The starting design is a nanobody directed at the growth inhibitor PemK from Rhodospirillales.

Target sequence: MPGFEVWDLLKVPFPYTNRPVRQHRPALVVRVVQSAGAPDLLWVLMVTSSSHRRWADDIDIDDFRAAGLPAPSMVRTAKIATIEAADAQRIGTLPAEHREAVMQVVAVLSSSLRDGCPPGQ

Starting nanobody: QVQLVESGGGSVQAGGSLRLSCAASGRFFSAYNMAWFRQAPGKERENVAVIFSVNGKTYYAESVKGRFTISRDNAKNTVYLQMNSLKPEDTAVYYCAARLGYNKDYGNPDLYRYWGQGTQVTVSS

The predicted pose of the binder on its target:
């Protein structure tokens, strides 16, 4: 039974390769991967402050308080990561009004990965 | 990969109308936000109109609000710009553009991944 669901907003460790100190960042669950005999994994999109320069494909979170976020934020869809579920802490949920935009971007990104590789199930 | 091809440009007298079309090829047209930009000689490219994929919400430059209408037909993979009450200052090359995402910086050309080749609109006095 997974501890996390798609649309959960998490606080996750975000290690830098040449830094000794981990920082925690908000992230959005877009897929939960469960395998027998292996740790549960989460596919996440990083979430960042709206005070940062916008990238292409960023998705604003209009009601950040309803999402459980402390400040105006956006989903940075270009920053995809896989994390172990055990490393994450749930802080909220993405409001329903933003979910279709995220699904559309994820669908395009997933199709690009399939087109670059043989179809698999 | 999306390819965009504009059509419907031409010459018209002030007060006239034109309808621009932008045919898109490629997958997932319905996921892309679509926009029209224009560039007059000696000026920077500027946003004219945007239509978002998710909610169909539209945005217009103040200079065209009330005169221009952006629309889309996802079944035909086409976006339109209806241009009414045309003025000489509307003379420009008009470009169709596409992007993913949803954010307040919707008029920034640097955030659009795909561009058409442009179609000339000339409005004579």
């Amino acid at each position: 039974m997974p501890g996390f669901e798609v649309w959960d907003l998490l606080k996750v460790p975000f290690p830098y390769t040449n830094r000794p100190v981990r920082q925690h960042r908000p992230a959005l669950v877009v897929r939960v991967v469960q395998s027998a005999g292996a740790p549960d994994l989460l596919w996440v999109l990083m979430v960042t402050s709206s005070s940062h320069r916008r990238w292409a494909d960023d998705i604003d979170i209009d009601d950040f308080r309803a999402a459980g976020l402390p400040a105006p934020s956006m989903v940075r869809t270009a920053k995809i990561a896989t994390i172990e579920a055990a490393d994450a802490q749930r802080i909220g949920t993405l409001p329903a009004e933003h979910r279709e935009a995220v699904m559309q971007v994820v669908a395009v990104l997933s199709s690009s990965l399939r087109d670059g590789c043989p179809p698999g199930q | 990969q999306v390819q965009l091809v504009e059509s419907g440009g031409g010459s018209v007298q002030a007060g006239g109308s034109l309808r621009l079309s932008c045919a898109a090829s490629g997958r997932f047209f319905s996921a892309y936000n679509m926009a029209w930009f224009r560039q007059a000689p000696g000026k920077e490219r500027e946003n004219v109109a945007v239509i978002f994929s998710v909610n169909g919400k539209t945005y217009y430059a103040e200079s065209v609000k009330g005169r221009f209408t952006i629309s889309r037909d996802n079944a035909k993979n086409t976006v339109y710009l209806q241009m009414n009450s045309l003025k000489p200052e509307d003379t420009a090359v008009y470009y169709c553009a596409a992007r993913l995402g949803y954010n307040k910086d919707y008029g920034n050309p640097d955030l659009y991944r795909y561009w058409g080749q442009g179609t000339q609109v000339t409005v004579s006095s």

Numbering runs sequentially along each chain, not by an antibody scheme. CDR1 and CDR2 rest on a helical stretch of the target, from E100 to D115. CDR3 follows the target's R54 to D60 loop, with Y102 pairing backbone to backbone with target D58 and D60. All structures and binding outcomes here come from prediction, not experiment. Swaps are always in the binder, and each candidate is built on and compared with the reference, the best design so far.

The first candidate is F28H+F52I+N55D. F28 lies against target V108 and S111, while F52 and N55 have no lasting contact. The combination is predicted to weaken binding, and no reliable pose emerges. Lost hydrophobic contact or a new negative charge near target E100 could contribute, but the swaps cannot be separated.

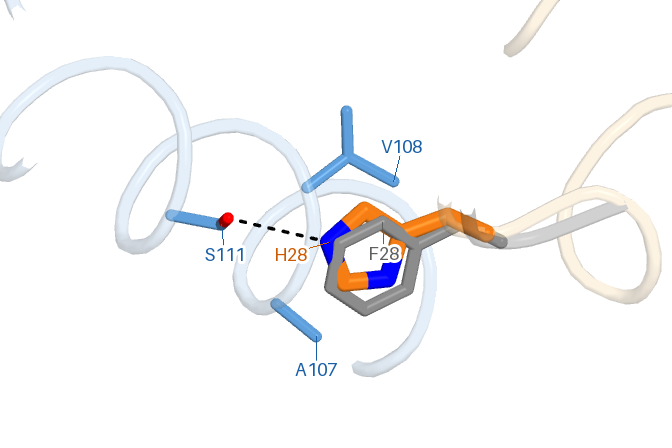
F28H beside target A107, V108 and S111, with the old side chain gray, the new one orange and target residues blue. Here and below, any dashes link polar atoms that lie close in one sampled model; the text counts only contacts that most of the models share.

Next is A31S+G101R+L111V. A31 touches target Q104, G101 grazes D57 to I59 and V105, and L111 covers R54 to A56. The result is a large predicted loss, with the binder's placement uncertain. Arginine may be too bulky for the spot glycine occupies.

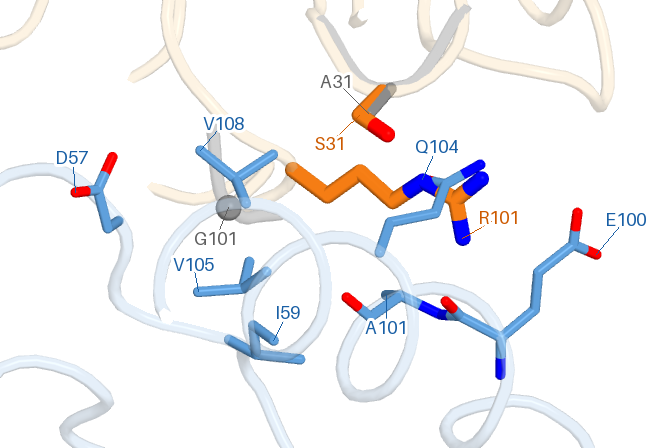
An overlay of G101R and A31S near target D57, I59, Q104 and V105.

A31N+L100D+L111V changes the same alanine and leucine, plus L100, which lies on target D57 and V108 and hydrogen-bonds to D57 through its backbone. It is predicted to impair binding severely and yields no dependable pose. An aspartate between an acid and a hydrophobic side chain is a plausible mismatch.

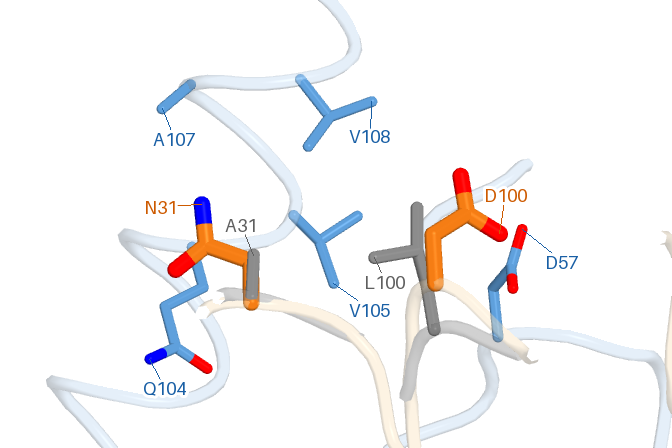
An overlay of A31N and L100D near target D57, Q104 and V108.

In R27G+D105V+L111M, R27 starts with a hydrogen bond to target S111 and a salt bridge to D115, D105 brushes R54, and L111 sits on R54 to A56. Predicted binding weakens greatly, and the complex is poorly defined. Glycine cannot make arginine's side-chain bonds, which may be part of the cost.

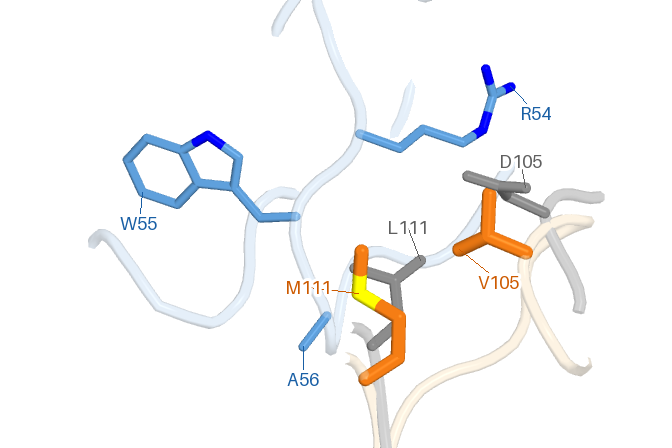
L111M and D105V beside target R54, W55 and A56.

S53H+G101M+N103K replaces the serine bonded to target Q104, the glycine skimming D57 to I59, and an asparagine that touches R54 and D60 and bonds to the D58 backbone. A large loss is predicted, without a trustworthy pose. All the new side chains are larger, so crowding is possible, and lysine may also be repelled by target R54.

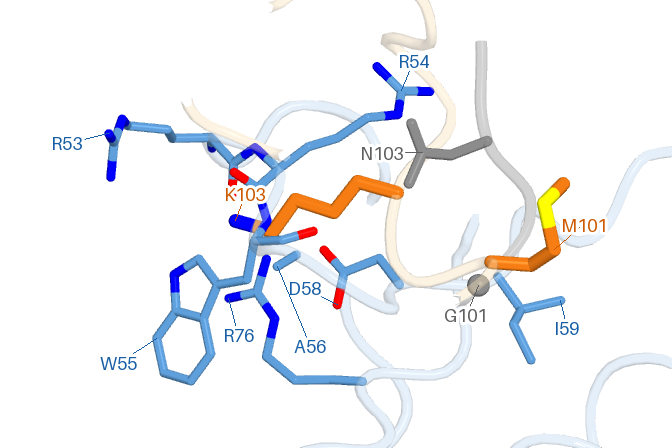
An overlay of G101M and N103K near target R54, D58 and I59.

R99G removes an arginine that only grazes target W55, D57 and D58. It is predicted to improve binding and becomes the reference. G99 makes no lasting contact itself, but binder Y102 now reaches target I59 and H98, and N103 trades its bond to the D58 backbone for one to R54. Removing the long side chain probably lets CDR3 settle more comfortably, despite giving up a positive charge near acidic residues.

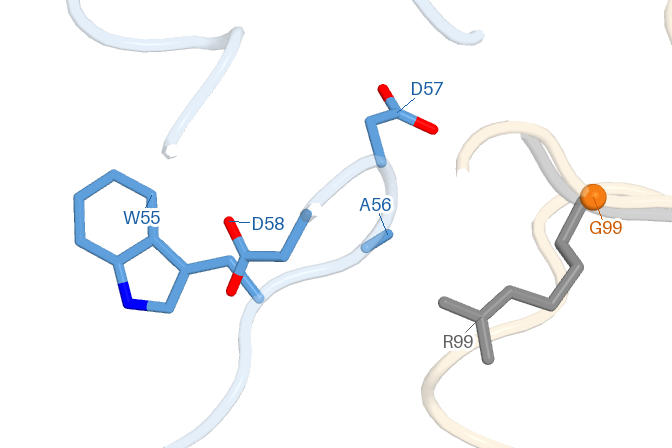
R99G beside target W55, A56, D57 and D58.

V54I+N103T+P109A follows. V54 rests on target E100 and A101, N103 touches and bonds to R54, and P109 has no regular partner. This is a predicted loss, so the R99G design stays. I54 extends to target Q104, and T103 touches R54, D58 and D60 without the hydrogen bond. Binder L100 adds a backbone bond to target D57 and contact with V105, Y102 exchanges H98 for A101, and K104 loses its packing against D60. These mixed changes do not explain the outcome.

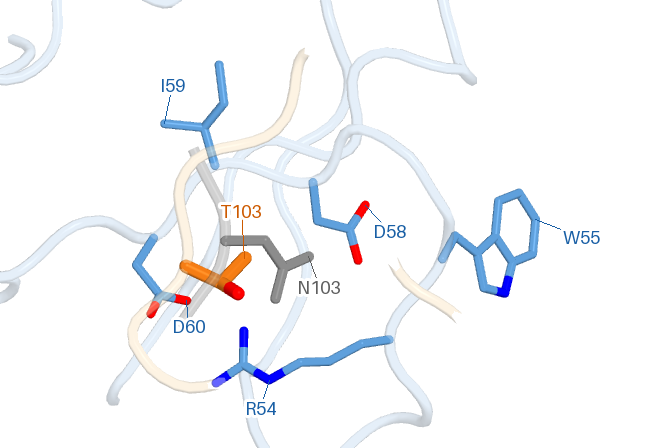
N103T beside target R54, D58 and D60.

L100R alters only the leucine lying on target D57 and V108. It is predicted to weaken binding sharply, and no convincing pose remains. Although D57 offers an opposite charge, the site seems to need a compact hydrophobic group against V108.

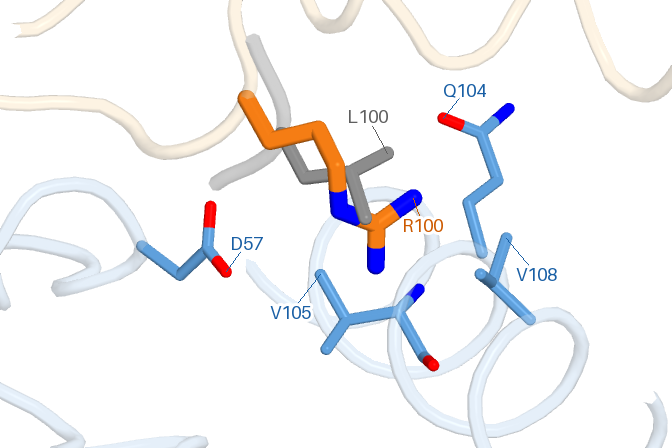
L100R among target D57, Q104, V105 and V108.

K104W replaces a lysine that lies against target D60 and D62, with a backbone hydrogen bond to the former and a salt bridge to the latter. The swap is predicted to impair binding. The nanobody adopts a different pose, with W104 against target M46 and K79. A large neutral ring probably suits the original acidic patch less well than lysine.

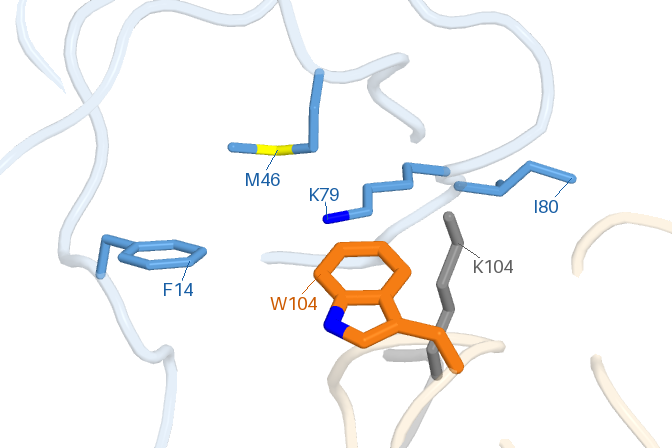
An overlay of K104W near target F14, M46, K79 and I80.

F28T+S53I+L111M changes the residues that meet target V108 and S111, Q104, and R54 and W55, respectively. The predicted loss is large and the pose unresolved. Threonine offers less surface than phenylalanine and isoleucine lacks serine's hydroxyl, and either could matter.

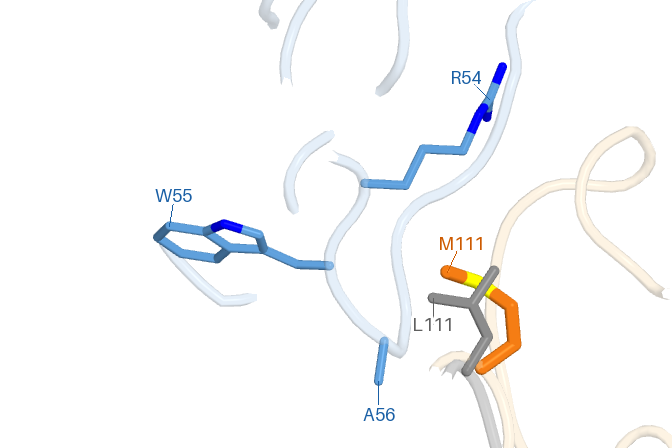
An overlay of L111M near target R54, W55 and A56.

With F28W+L100F+L111I, the residues replaced are F28 on target V108 and S111, L100 on D57 and V108, and L111 on R54 and W55. Binding is predicted to weaken greatly, with no clear placement. The swaps all stay hydrophobic, which suggests shape matters too: the enlarged side chains may crowd V108.

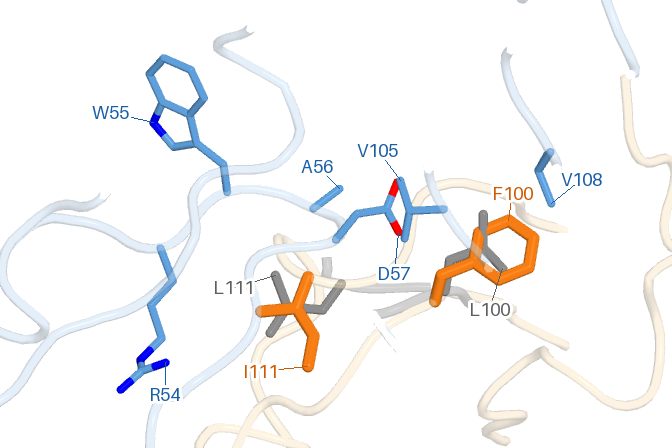
L100F and L111I near target R54, W55, D57 and V108.

F28S+S53T+Y102Q takes the ring off target V108 and S111, modifies the serine bonded to Q104, and replaces the tyrosine that touches I59 and H98 and pairs with the D58 and D60 backbone. This brings a large predicted loss and an unreliable pose. Glutamine could keep those backbone bonds in principle, so the missing rings may be the trouble.

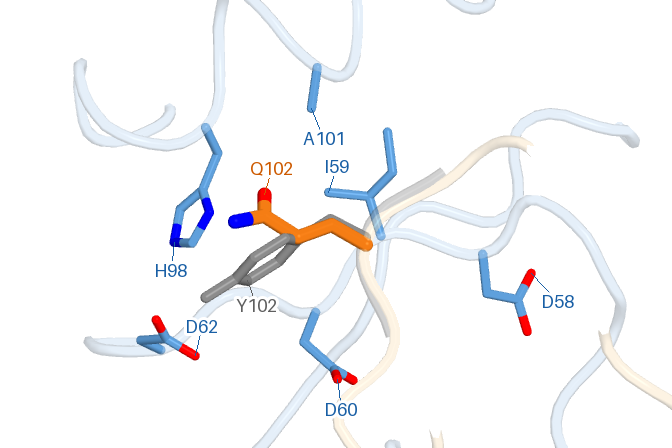
Y102Q near target D58, I59, D60 and H98.

Then comes F28I+N103T+K104R, where F28 meets target V108 and S111, N103 bonds to R54, and K104 engages D60 and D62. It is predicted to impair binding heavily, and no pose can be trusted. Keeping hydrophobicity at 28 and charge at 104 is not enough here, and the responsible swap is unclear.

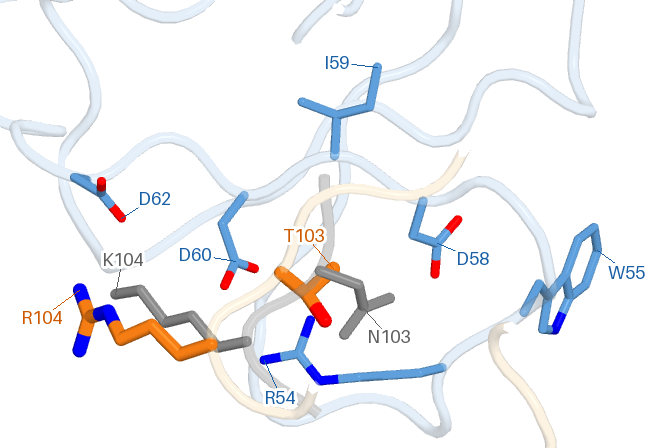
N103T and K104R near target R54, D58, D60 and D62.

L100Y+Y102M+K104S reworks CDR3, where L100 touches target D57 and V108, Y102 runs along D58 to D60 and reaches H98, and K104 salt-bridges to D62. Again the predicted loss is large, with no settled pose. Extra bulk, a missing ring and a missing charge might each disturb the loop pairing.

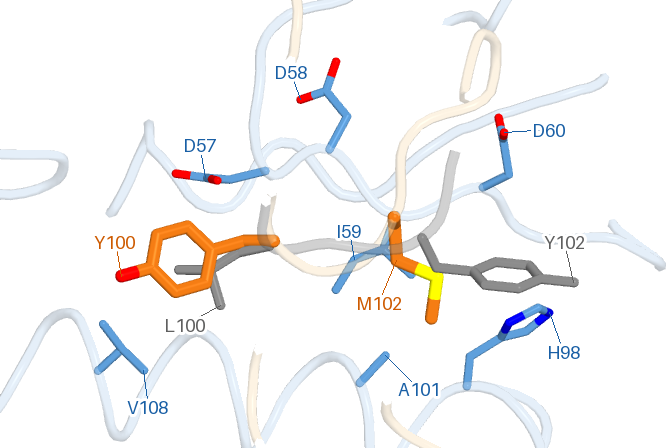
An overlay of Y102M and L100Y near target D57 to D60, H98 and V108.

In Y32L+S53Q+Y102M, Y32 only brushes target V108, S53 bonds to Q104, and Y102 lies along D58 to D60. The candidate is predicted to weaken binding severely and cannot be placed with confidence. Glutamine can hydrogen-bond but may be too long to stand in for serine, though the tyrosines could matter as much.

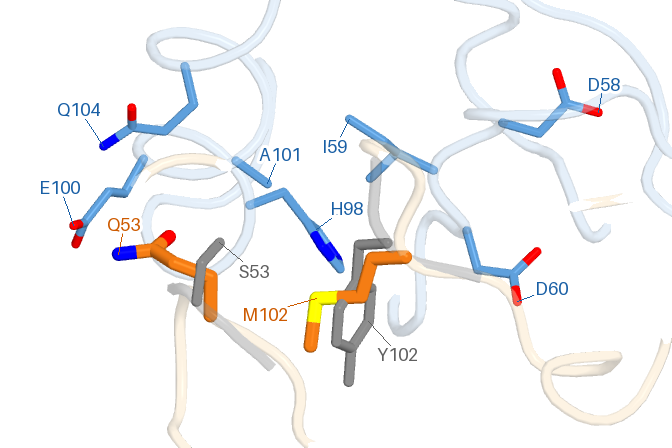
Y102M and S53Q near target D58, I59, D60 and Q104.

V54I+N55G+N103T changes V54 on target E100 and A101, N55 with no stable partner, and N103 bonded to R54. The outcome is a predicted gain, and all three swaps enter the reference. I54 adds target Q104, and T103 touches R54, D58 and D60. Binder L100 gains the D57 backbone bond and V105 contact, Y102 moves from I59 and H98 to A101, and K104 loses its packing against D60. The contacts closely resemble those of V54I+N103T+P109A, so the difference appears to lie in having N55G rather than P109A. G55 has no lasting target contact, but may ease the CDR2 turn.

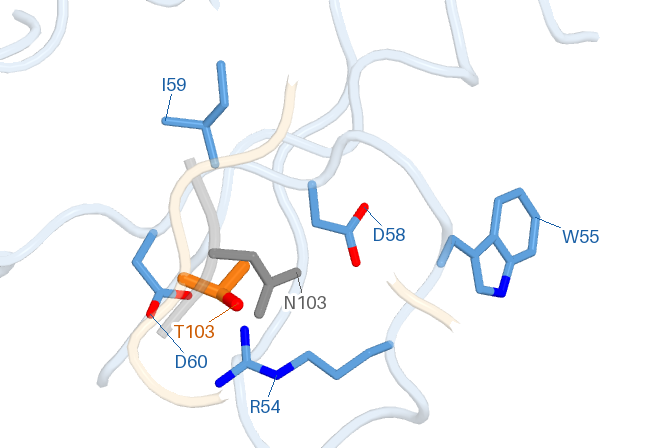
N103T with target R54, W55, D58, I59 and D60.

R27Y+A31V+Y102R replaces R27, now only grazing target S111, A31 against Q104, and Y102, which touches A101 and pairs with the D58 and D60 backbone. A large loss is predicted, with the pose in doubt. Valine may crowd Q104, and arginine may be a poor substitute for a ring beside A101.

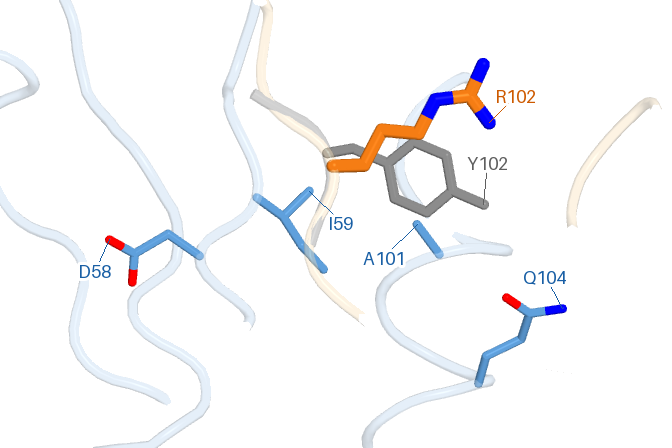
Y102R near target D58, I59, A101 and Q104.

In F28H+F52Q+P109A, F28 lies on target A107, V108 and S111, while F52 and P109 make no consistent contact. The set is predicted to strengthen binding and becomes the reference. H28 gives up A107, keeps V108 and S111, and adds a hydrogen bond to S111, while Q52 and A109 still have no steady partner. A polar ring plausibly suits this mixed surface. However, F28H and P109A each appeared in an earlier predicted loss, so their value may depend on context, and no single swap can take the credit.

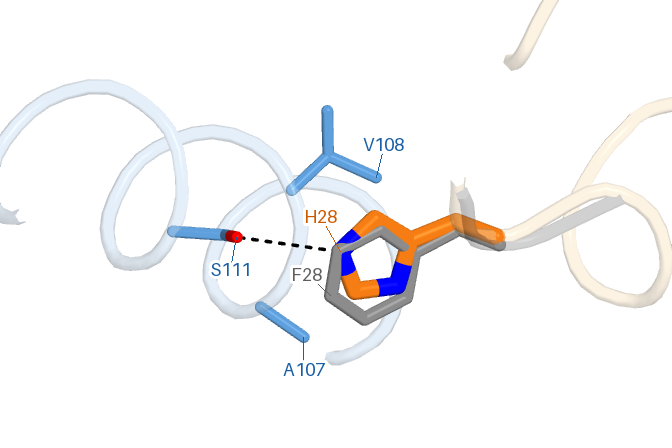
F28H with target A107, V108 and S111.

The best design overall carries F28H+F52Q+V54I+N55G+R99G+N103T+P109A. It has a confidently modelled interface and is a large predicted gain over the start.

Final nanobody: QVQLVESGGGSVQAGGSLRLSCAASGRHFSAYNMAWFRQAPGKERENVAVIQSIGGKTYYAESVKGRFTISRDNAKNTVYLQMNSLKPEDTAVYYCAAGLGYTKDYGNADLYRYWGQGTQVTVSS

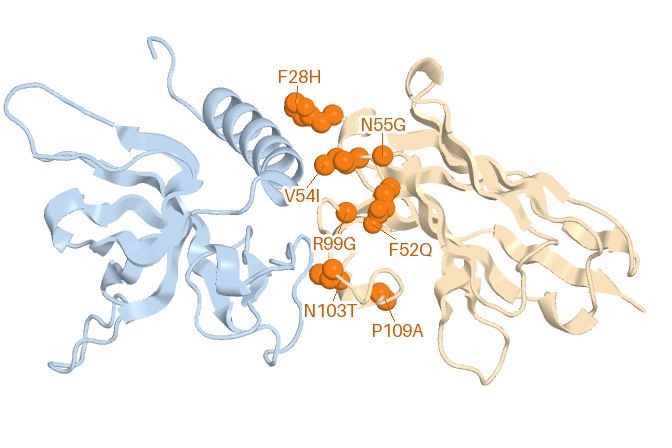
The final complex, with the target pale blue, the binder pale orange and side chains that differ from the start as orange spheres.

The predictions favor a binder that grips both the target's helical stretch and its R54 to D60 loop. On the helix, they favor a positive R27 for target D115, a modest ring at 28 that covers V108 and can bond to S111, small A31 and hydrogen-bonding S53 at Q104, and a branched hydrophobic residue at 54 over E100 and A101.

Along the loop, much of the modelled grip is backbone hydrogen bonding, from binder L100, Y102, K104, D110 and L111 to target A56, D57, D58 and D60, with a salt bridge from binder R113 to target D57. The favored side chains are leucine at 100 against target V105 and V108, tyrosine at 102, a small polar residue at 103 and lysine at 104 by the acidic patch. Glycine is favored at 99, and possibly at 55, even without direct contact.

The clearest things to avoid are arginine at 100 and tryptophan at 104, each a predicted loss on its own. Every candidate that changes A31, S53, G101, Y102 or L111 is also a large predicted loss, but those swaps always come in combination, so the case for keeping each residue is less certain.